The target is 7,8-dihydroneopterin aldolase: MDRITLTGVTAVGHHGVFDFERREGQPFVVDAVLYLDFAKAAESDDVRDTAHYGEVAQRITEWISGEPLNLIEALAVRIADSLLSEFRLEAVDVTVHKPQAPIEVPFGDVAVSVHRTRSDRRRDNADRDSSDRDNGERPAQGEAA

The starting antibody Fv, with each chain numbered sequentially: VH: QVQLQESGPGLVKPSETLSLTCTVSGFSISDYEWHWVRQAPGKGLEWLGVIGPLGYIKYNTPFTSRLTISVDTSKNQFSLKLSSVTAADTAVYYCARSSLDGFNHWGQGTLVTVSS VL: EIVLTQSPDFQSVTPKEKVTITCRASQSVKNYLHWYQQKPDQSPKLLIKHASTLESGIPSRFSGSGSGTDFTLTINSLEAEDAATYYCQQDKTLPFTFGQGTKLEIK

Modelled complex:
Amino acid sequence: MDRITLTGVTAVGHHGVFDFERREGQPFVVDAVLYLDFAKAAESDDVRDTAHYGEVAQRITEWISGEPLNLIEALAVRIADSLLSEFRLEAVDVTVHKPQAPIEVPFGDVAVSVHRTRSDRRRDNADRDSSDRDNGERPAQGEAA
Amino acid sequence: QVQLQESGPGLVKPSETLSLTCTVSGFSISDYEWHWVRQAPGKGLEWLGVIGPLGYIKYNTPFTSRLTISVDTSKNQFSLKLSSVTAADTAVYYCARSSLDGFNHWGQGTLVTVSS
Amino acid sequence: EIVLTQSPDFQSVTPKEKVTITCRASQSVKNYLHWYQQKPDQSPKLLIKHASTLESGIPSRFSGSGSGTDFTLTINSLEAEDAATYYCQQDKTLPFTFGQGTKLEIK
Repeated sequence: MDRITLTGVTAVGHHGVFDFERREGQPFVVDAVLYLDFAKAAESDDVRDTAHYGEVAQRITEWISGEPLNLIEALAVRIADSLLSEFRLEAVDVTVHKPQAPIEVPFGDVAVSVHRTRSDRRRDNADRDSSDRDNGERPAQGEAA
Repeated sequence: QVQLQESGPGLVKPSETLSLTCTVSGFSISDYEWHWVRQAPGKGLEWLGVIGPLGYIKYNTPFTSRLTISVDTSKNQFSLKLSSVTAADTAVYYCARSSLDGFNHWGQGTLVTVSS
Repeated sequence: EIVLTQSPDFQSVTPKEKVTITCRASQSVKNYLHWYQQKPDQSPKLLIKHASTLESGIPSRFSGSGSGTDFTLTINSLEAEDAATYYCQQDKTLPFTFGQGTKLEIK
């Protein structure tokens, strides 16, 4: 399937569970692969017939710099679902890198990758529909509890 | 359970602005994409536009100059304003939430009549 | 804009009959085609998603088929409560569009 690849979309975000992450922020890097059929756009030479990758990059940046989330897994899923619906994609791969994650041991990078298709129904999860307690009270499962 | 309910004046004069609000209960509005759809009496369904997270907004082409969709997260509401209305804008107006698999949640609809 | 054309516009039907409604798209929507039922003075209700997947809680007498440009909604043994207007809708491409509707009435 035809695809558009965006690599290295970078912005400062405040995602994480620590106070200093929320206060100071850190760089996040996002890669995206957009799966769509752009045969019509290739023939028409009209940006309205494809996914405008400049607009896609801007939306990714807005998610990175938007409301803080606890987990990069959540950020990756929300970016993926947003891109799918807003740009009417067949599927999308999103990778969120957090190279300055507060990990006690030496490391190079940490990243989360998700694959979403239009038939994916995660946004209709009944458990999420029944919960209104999202005010940052989620458990920090990645820390030594 | 997610529930949506439209509210607003049922009568609007020609050339004025039609204004409606959809109140969402059972879930946070800031996490989803919310749509307006209308249906003129005896006619079919017409998609008007969508509002989503972080200022995502798209309008159906005929309405781009007249339609404004907005959100008030503190009240868990999103709204529609349609300016310069005529009798052709008389319709039942629905708010809806899309899943990635079509519109699975709808408000009950509210009739707006455009008449002198 | 993708135009969806339904057929027939209206059909008077007898209970227990098999009913078929078609929807033709002006260009391919792949399987991003959904069917709704709307009874008088009610909101639309999602029946079939992605051309052929039955929505939870919808009776098995409803089924959908097709892909690309030609789609079919089938009611295998019509019941009196199925008297309604039926719409197809595509979400492949913005703007989202609906078919003009098919009204089913009970004889």

Structures and outcomes alike come from computing and comparing modelled complexes, not from measurement.

## Trial 1: Heavy 56

What does Y to R at position 56, in heavy CDR2, do?

Result: Predicted binding is weaker, and the starting design remains the parent. Neither version has a reliable pose, so contacts cannot explain the difference.

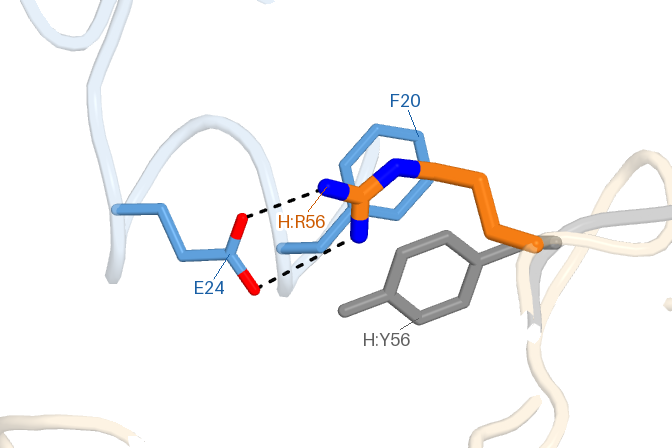
Heavy Y (gray) to R (orange) at position 56, with target F20 and E24 (blue) and the old binder laid onto the new pose. Each close-up shows one of several predicted models, with close polar atoms joined by dashes; the text goes by what most predictions agree on, which may be fewer bonds.

## Trial 2: Heavy 32

How about Y to E at position 32, in heavy CDR1?

Result: This is a better predicted binder and becomes the parent. A credible pose emerges, in which heavy E32 forms salt bridges with target R121 and R128. A carboxylate probably suits these helical arginines better than a neutral ring does.

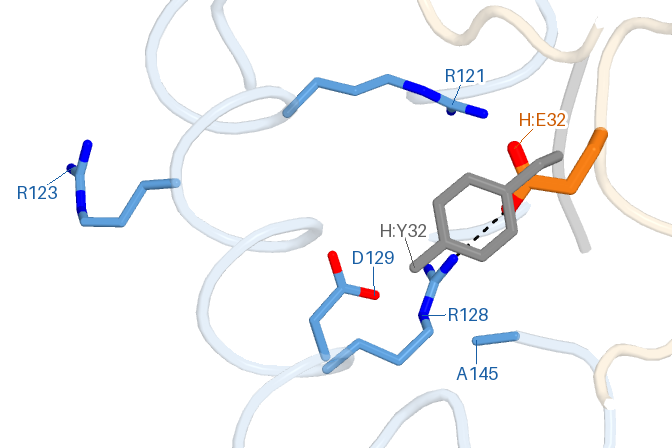
Heavy Y to E at position 32, with target R121 and R128.

## Trial 3: Heavy 99 and 100

What follows from S to Y at position 99 plus L to P at position 100, in heavy CDR3?

Result: Predicted binding is about the same, and the parent stays. Heavy S99 only grazes target R121 and N125, whereas tyrosine rests against N125. Heavy L100 lies against target L84, S85, R88 and R118, while proline meets R121 instead. A gain may offset a loss.

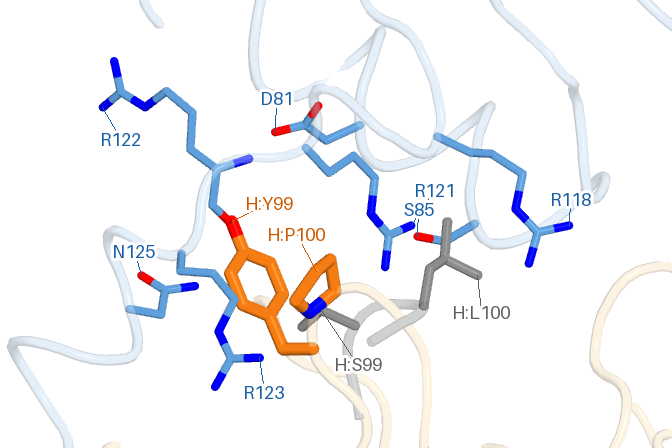
Heavy S to Y at position 99 and L to P at position 100, with target S85, R118, R121 and N125.

## Trial 4: Heavy 28

What about S to L at position 28, in heavy CDR1?

Result: The variant is a poorer predicted binder and is dropped. The pose becomes uncertain, although the serine has no consistent target contact whose loss would explain this.

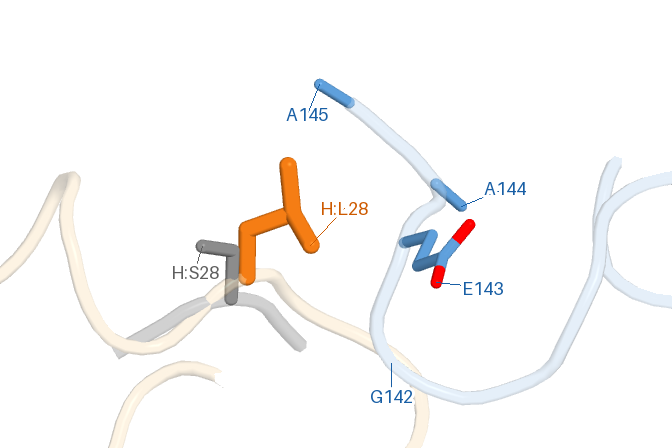
Heavy S to L at position 28, with target G142 through A145.

## Trial 5: Light 32

How does Y to W at position 32, in light CDR1, fare?

Result: Predicted binding is much weaker, so tyrosine stays. Light Y32 hydrogen-bonds to target E90 and packs against E90 and R118. Tryptophan leaves no dependable pose, perhaps because it is bulkier and lacks the hydroxyl.

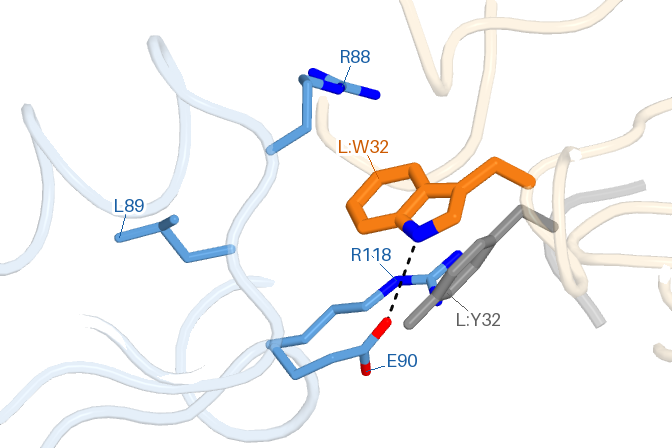
Light Y to W at position 32, with target E90 and R118.

## Trial 6: Heavy 54

What happens with L to P at position 54, in heavy CDR2?

Result: This is a far poorer predicted binder, and the parent stands. Heavy L54 sits against target E62 and W63, but with proline the complex cannot be placed reliably. Proline's constrained backbone may distort the loop.

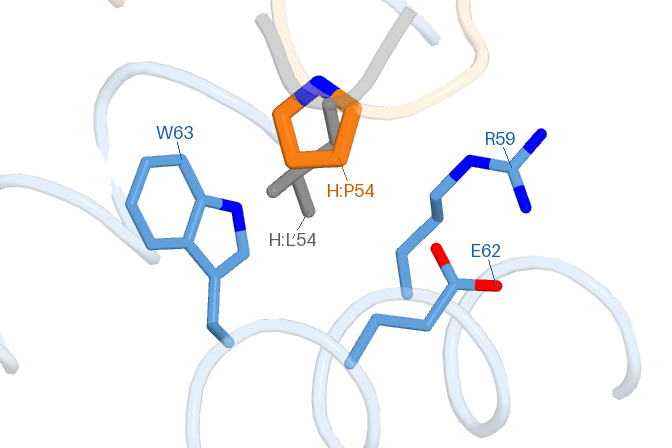
Heavy L to P at position 54, laid onto the parent's pose, with target E62 and W63.

## Trial 7: Light 30

What does a charge reversal, K to D at position 30 in light CDR1, bring?

Result: Predicted binding hardly changes, and lysine stays. Its salt bridge with target E90 gives way to an acid facing an acid. Meanwhile light K92 pairs with E90 and heavy L54 meets target R59, which may compensate.

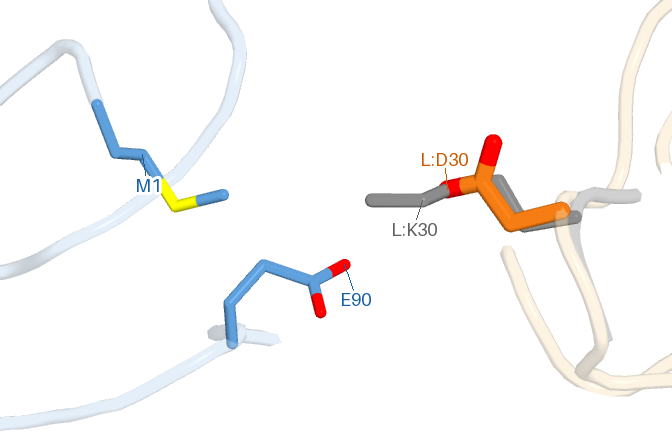
Light K to D at position 30, with target M1 and E90.

## Trial 8: Heavy 31

And D to R at position 31, in heavy CDR1?

Result: Predicted binding is stronger, making this the parent. Aspartate only brushes target R78 and R121, while arginine packs against R78 despite their shared charge. The pose shifts, and heavy S99 gains a backbone hydrogen bond with target N125. These gains may outweigh the repulsion.

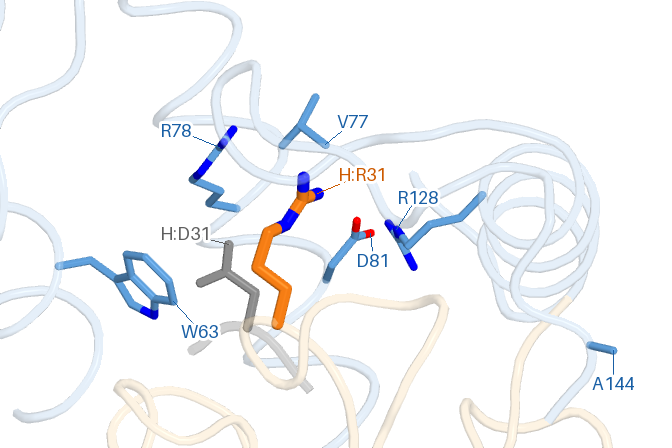
Heavy D to R at position 31, with target R78 and D81.

## Trial 9: Heavy 31 and 99

What if the heavy chain takes R to D at position 31 and S to G at position 99?

Result: The pair gives weaker predicted binding and is set aside. In a shifted pose, heavy D31 forms a salt bridge with target R78, and heavy G99 keeps the backbone bond with target N125, so the contacts do not explain the decline. Undoing the previous mutation plausibly contributes, as might glycine's flexibility.

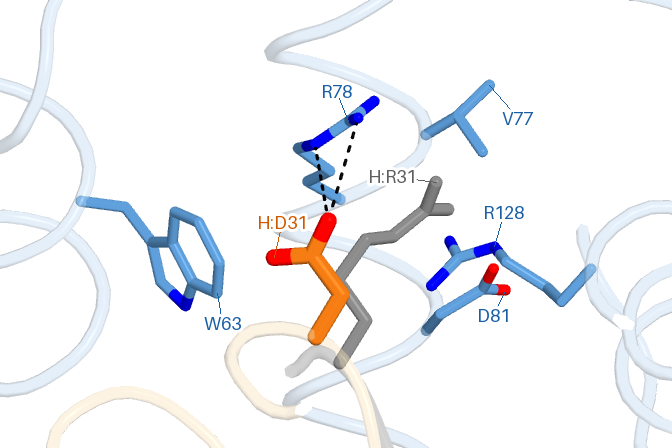
Heavy R to D at position 31, with target R78 and D81.

## Trial 10: Heavy 54 and light 92

How does L to G at position 54 in heavy CDR2 combine with K to L at position 92 in light CDR3?

Result: Together they make a better predicted binder, and both carry forward. Glycine gives up leucine's packing against target E62 and W63, just skimming W63. Light 92 stays peripheral, grazing target R88 and R118 before and only R88 after.

As the pose moves, heavy E33 gains a hydrogen bond to target S85 and heavy P53 settles against target S82 and S85, while heavy S99 loses its backbone bond with target N125. A closer fit along the S85 helix may explain the gain, but neither mutation can be credited alone.

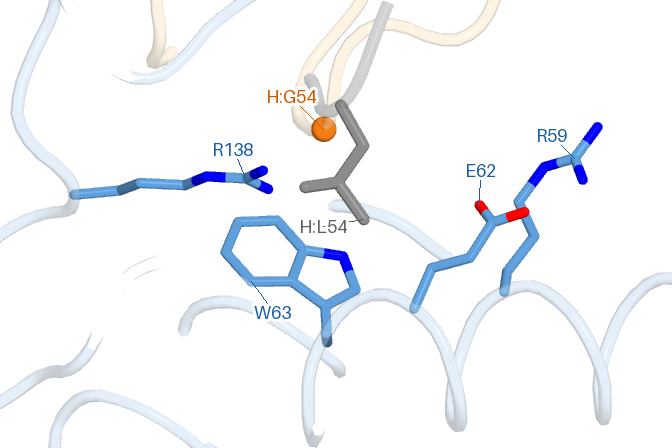
Heavy L to G at position 54, with target E62 and W63.

## Trial 11: Light 32

What comes of Y to N at position 32 of the light chain?

Result: Predicted binding weakens, and the parent is kept. Asparagine loses tyrosine's hold on target E90 and scarcely reaches R118. Heavy L100 parts from target S85 and light K30 loses its salt bridge with target D37, though heavy K58 gains one with target E86. The short amide seems unable to replace the ring's reach and surface.

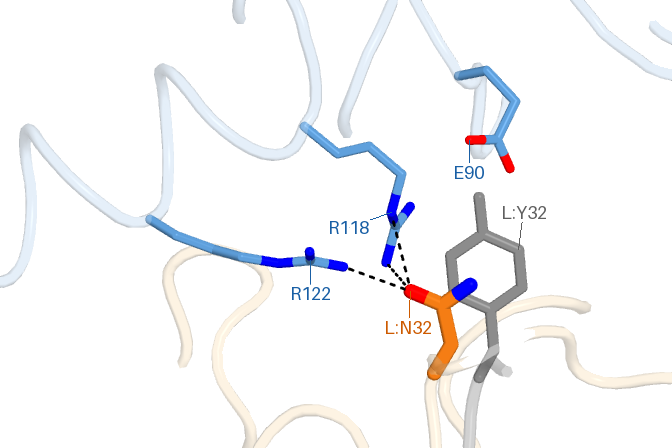
Light Y to N at position 32, with target E90 and R118.

## Trial 12: Heavy 58

Where does K to V at position 58, in heavy CDR2, lead?

Result: It is a comparable predicted binder and is not adopted. Lysine only marginally touches target E55 and E86, and valine has no lasting contact, so probably little is at stake here. Light L94 gains packing against target R88, while heavy L100 loses it against target L84 and S85.

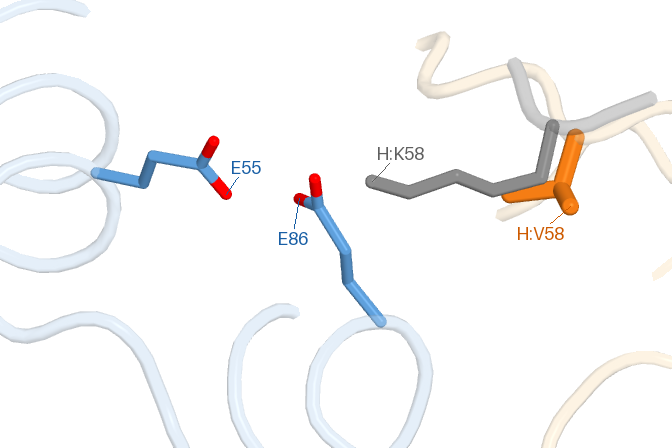
Heavy K to V at position 58, with target E55 and E86.

## Trial 13: Light 30

What is the effect of K to R at position 30 of the light chain?

Result: Predicted binding is essentially unchanged, so lysine remains. The pose shifts and lysine's packing against target D37 goes, but either side chain forms salt bridges with target D37 and E90. These loop acids appear to accept either base.

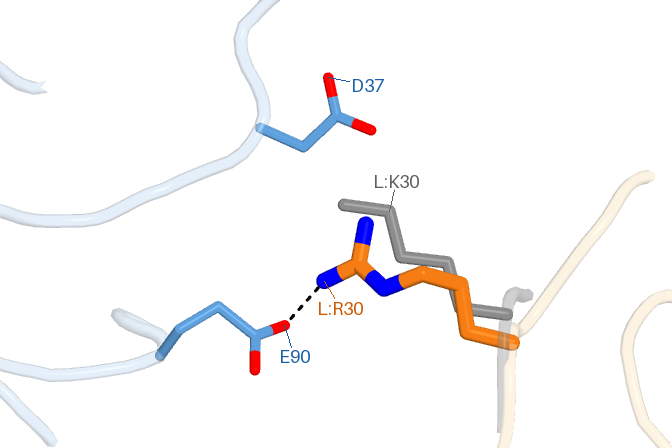
Light K to R at position 30, with target D37 and E90.

## Trial 14: Heavy 56 and 97

What about Y to D at position 56 in heavy CDR2, with R to L at position 97 in heavy CDR3?

Result: Predicted binding is far weaker, and neither is kept. In the parent, heavy Y56 hydrogen-bonds to the backbone and side chain of target S85 and lies against S85 and E86. Heavy R97, though near target R128, hydrogen-bonds to target N125 and forms a salt bridge with D129. The variant has no trustworthy pose. Aspartate may repel E86 and leucine cannot pair with D129, but their effects are not separated.

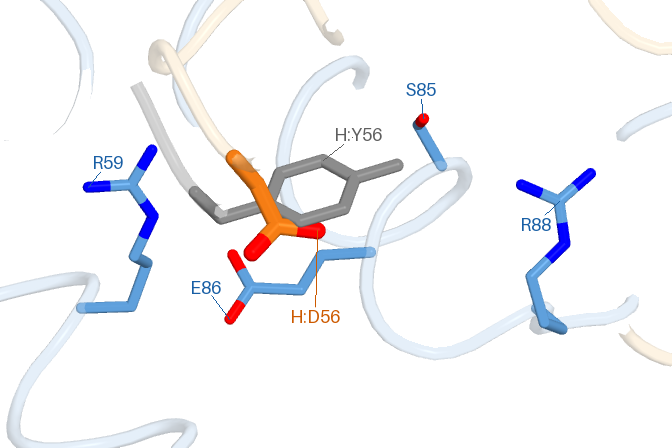
Heavy Y to D at position 56, with target S85 and E86.

## Trial 15: Heavy 32 and 53

How do E to K at position 32 in heavy CDR1 and P to N at position 53 in heavy CDR2 fare?

Result: The variant is a much poorer predicted binder and is discarded. Heavy 32 trades salt bridges with target R121 and R128 for pairing with D127. Heavy N53 keeps proline's packing against target S82 and adds a backbone hydrogen bond there, but leaves S85.

In the altered pose, heavy F27 comes off target R128 and heavy R31 loses its backbone bond with target R121, although light D91 gains one with target R118 and heavy R97 escapes R128's like charge. Reversing the charge beside the arginines is a likely cause, though it is not tested alone.

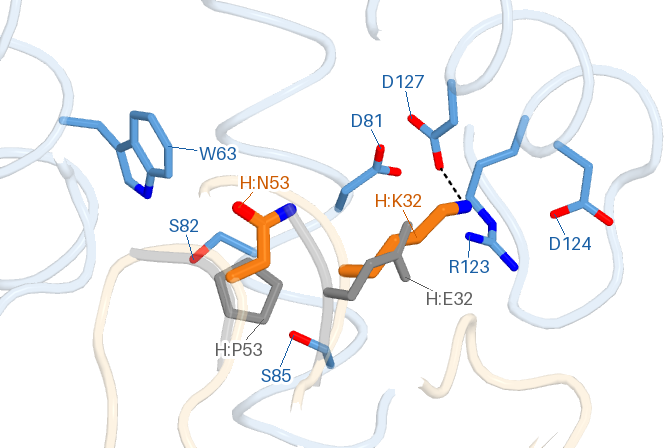
Heavy E to K at position 32 and P to N at position 53, with target S82, S85 and D127.

## Trial 16: Heavy 56

What does Y to H at position 56 of the heavy chain do?

Result: Predicted binding is much weaker, and tyrosine is retained. With histidine the pose is no longer well defined. Its smaller ring probably cannot reproduce tyrosine's hydrogen bonding to target S85 and packing across S85 and E86.

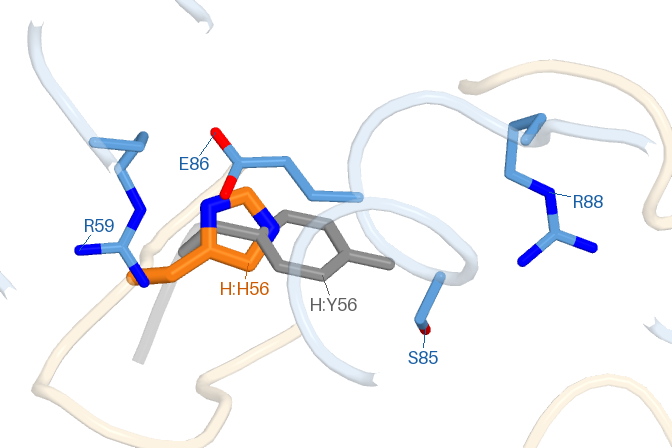
Heavy Y to H at position 56, with target S85 and E86.

## What the target wants

The best design comes from trial 10 and is a far better predicted binder than the start, with a confidently modelled interface. It carries heavy D to R at position 31, Y to E at position 32 and L to G at position 54, plus light K to L at position 92.

Its sequence: VH: QVQLQESGPGLVKPSETLSLTCTVSGFSISREEWHWVRQAPGKGLEWLGVIGPGGYIKYNTPFTSRLTISVDTSKNQFSLKLSSVTAADTAVYYCARSSLDGFNHWGQGTLVTVSS VL: EIVLTQSPDFQSVTPKEKVTITCRASQSVKNYLHWYQQKPDQSPKLLIKHASTLESGIPSRFSGSGSGTDFTLTINSLEAEDAATYYCQQDLTLPFTFGQGTKLEIK

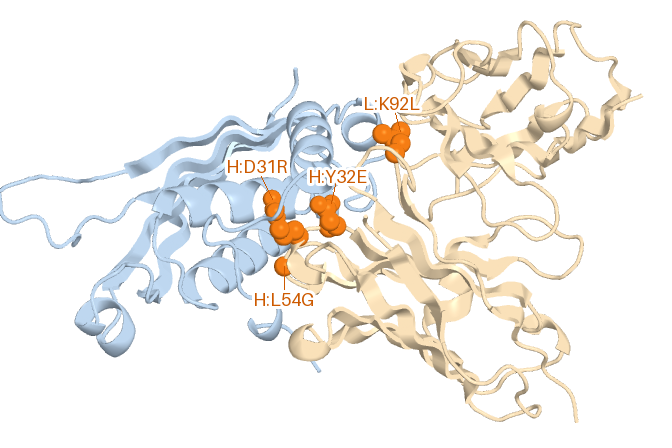
The whole final complex, target pale blue and binder pale orange, with side chains that differ from the start as orange spheres.

The predictions favor acids facing the target's arginines: heavy E32 at R121 and R128, heavy E33 at R88, and light D91 at R88 and R118, though only E32 is tested. They also favor tyrosines that both pack and hydrogen-bond, at heavy 56 against target S85 and at light 32 against target E90. Heavy P53 and L100 add nonpolar packing around target S85, and heavy R97 pairs with target D129.

Charge is not the whole story. Heavy 31 favors arginine over aspartate despite nearby target arginines, and light 30 tolerates lysine, arginine or, with light K92 present, aspartate. Glycine at heavy 54 is favored in combination with leucine at light 92.

The predictions argue against replacing either tyrosine, placing proline at heavy 54 or leucine at heavy 28, and combining lysine at heavy 32 with asparagine at heavy 53.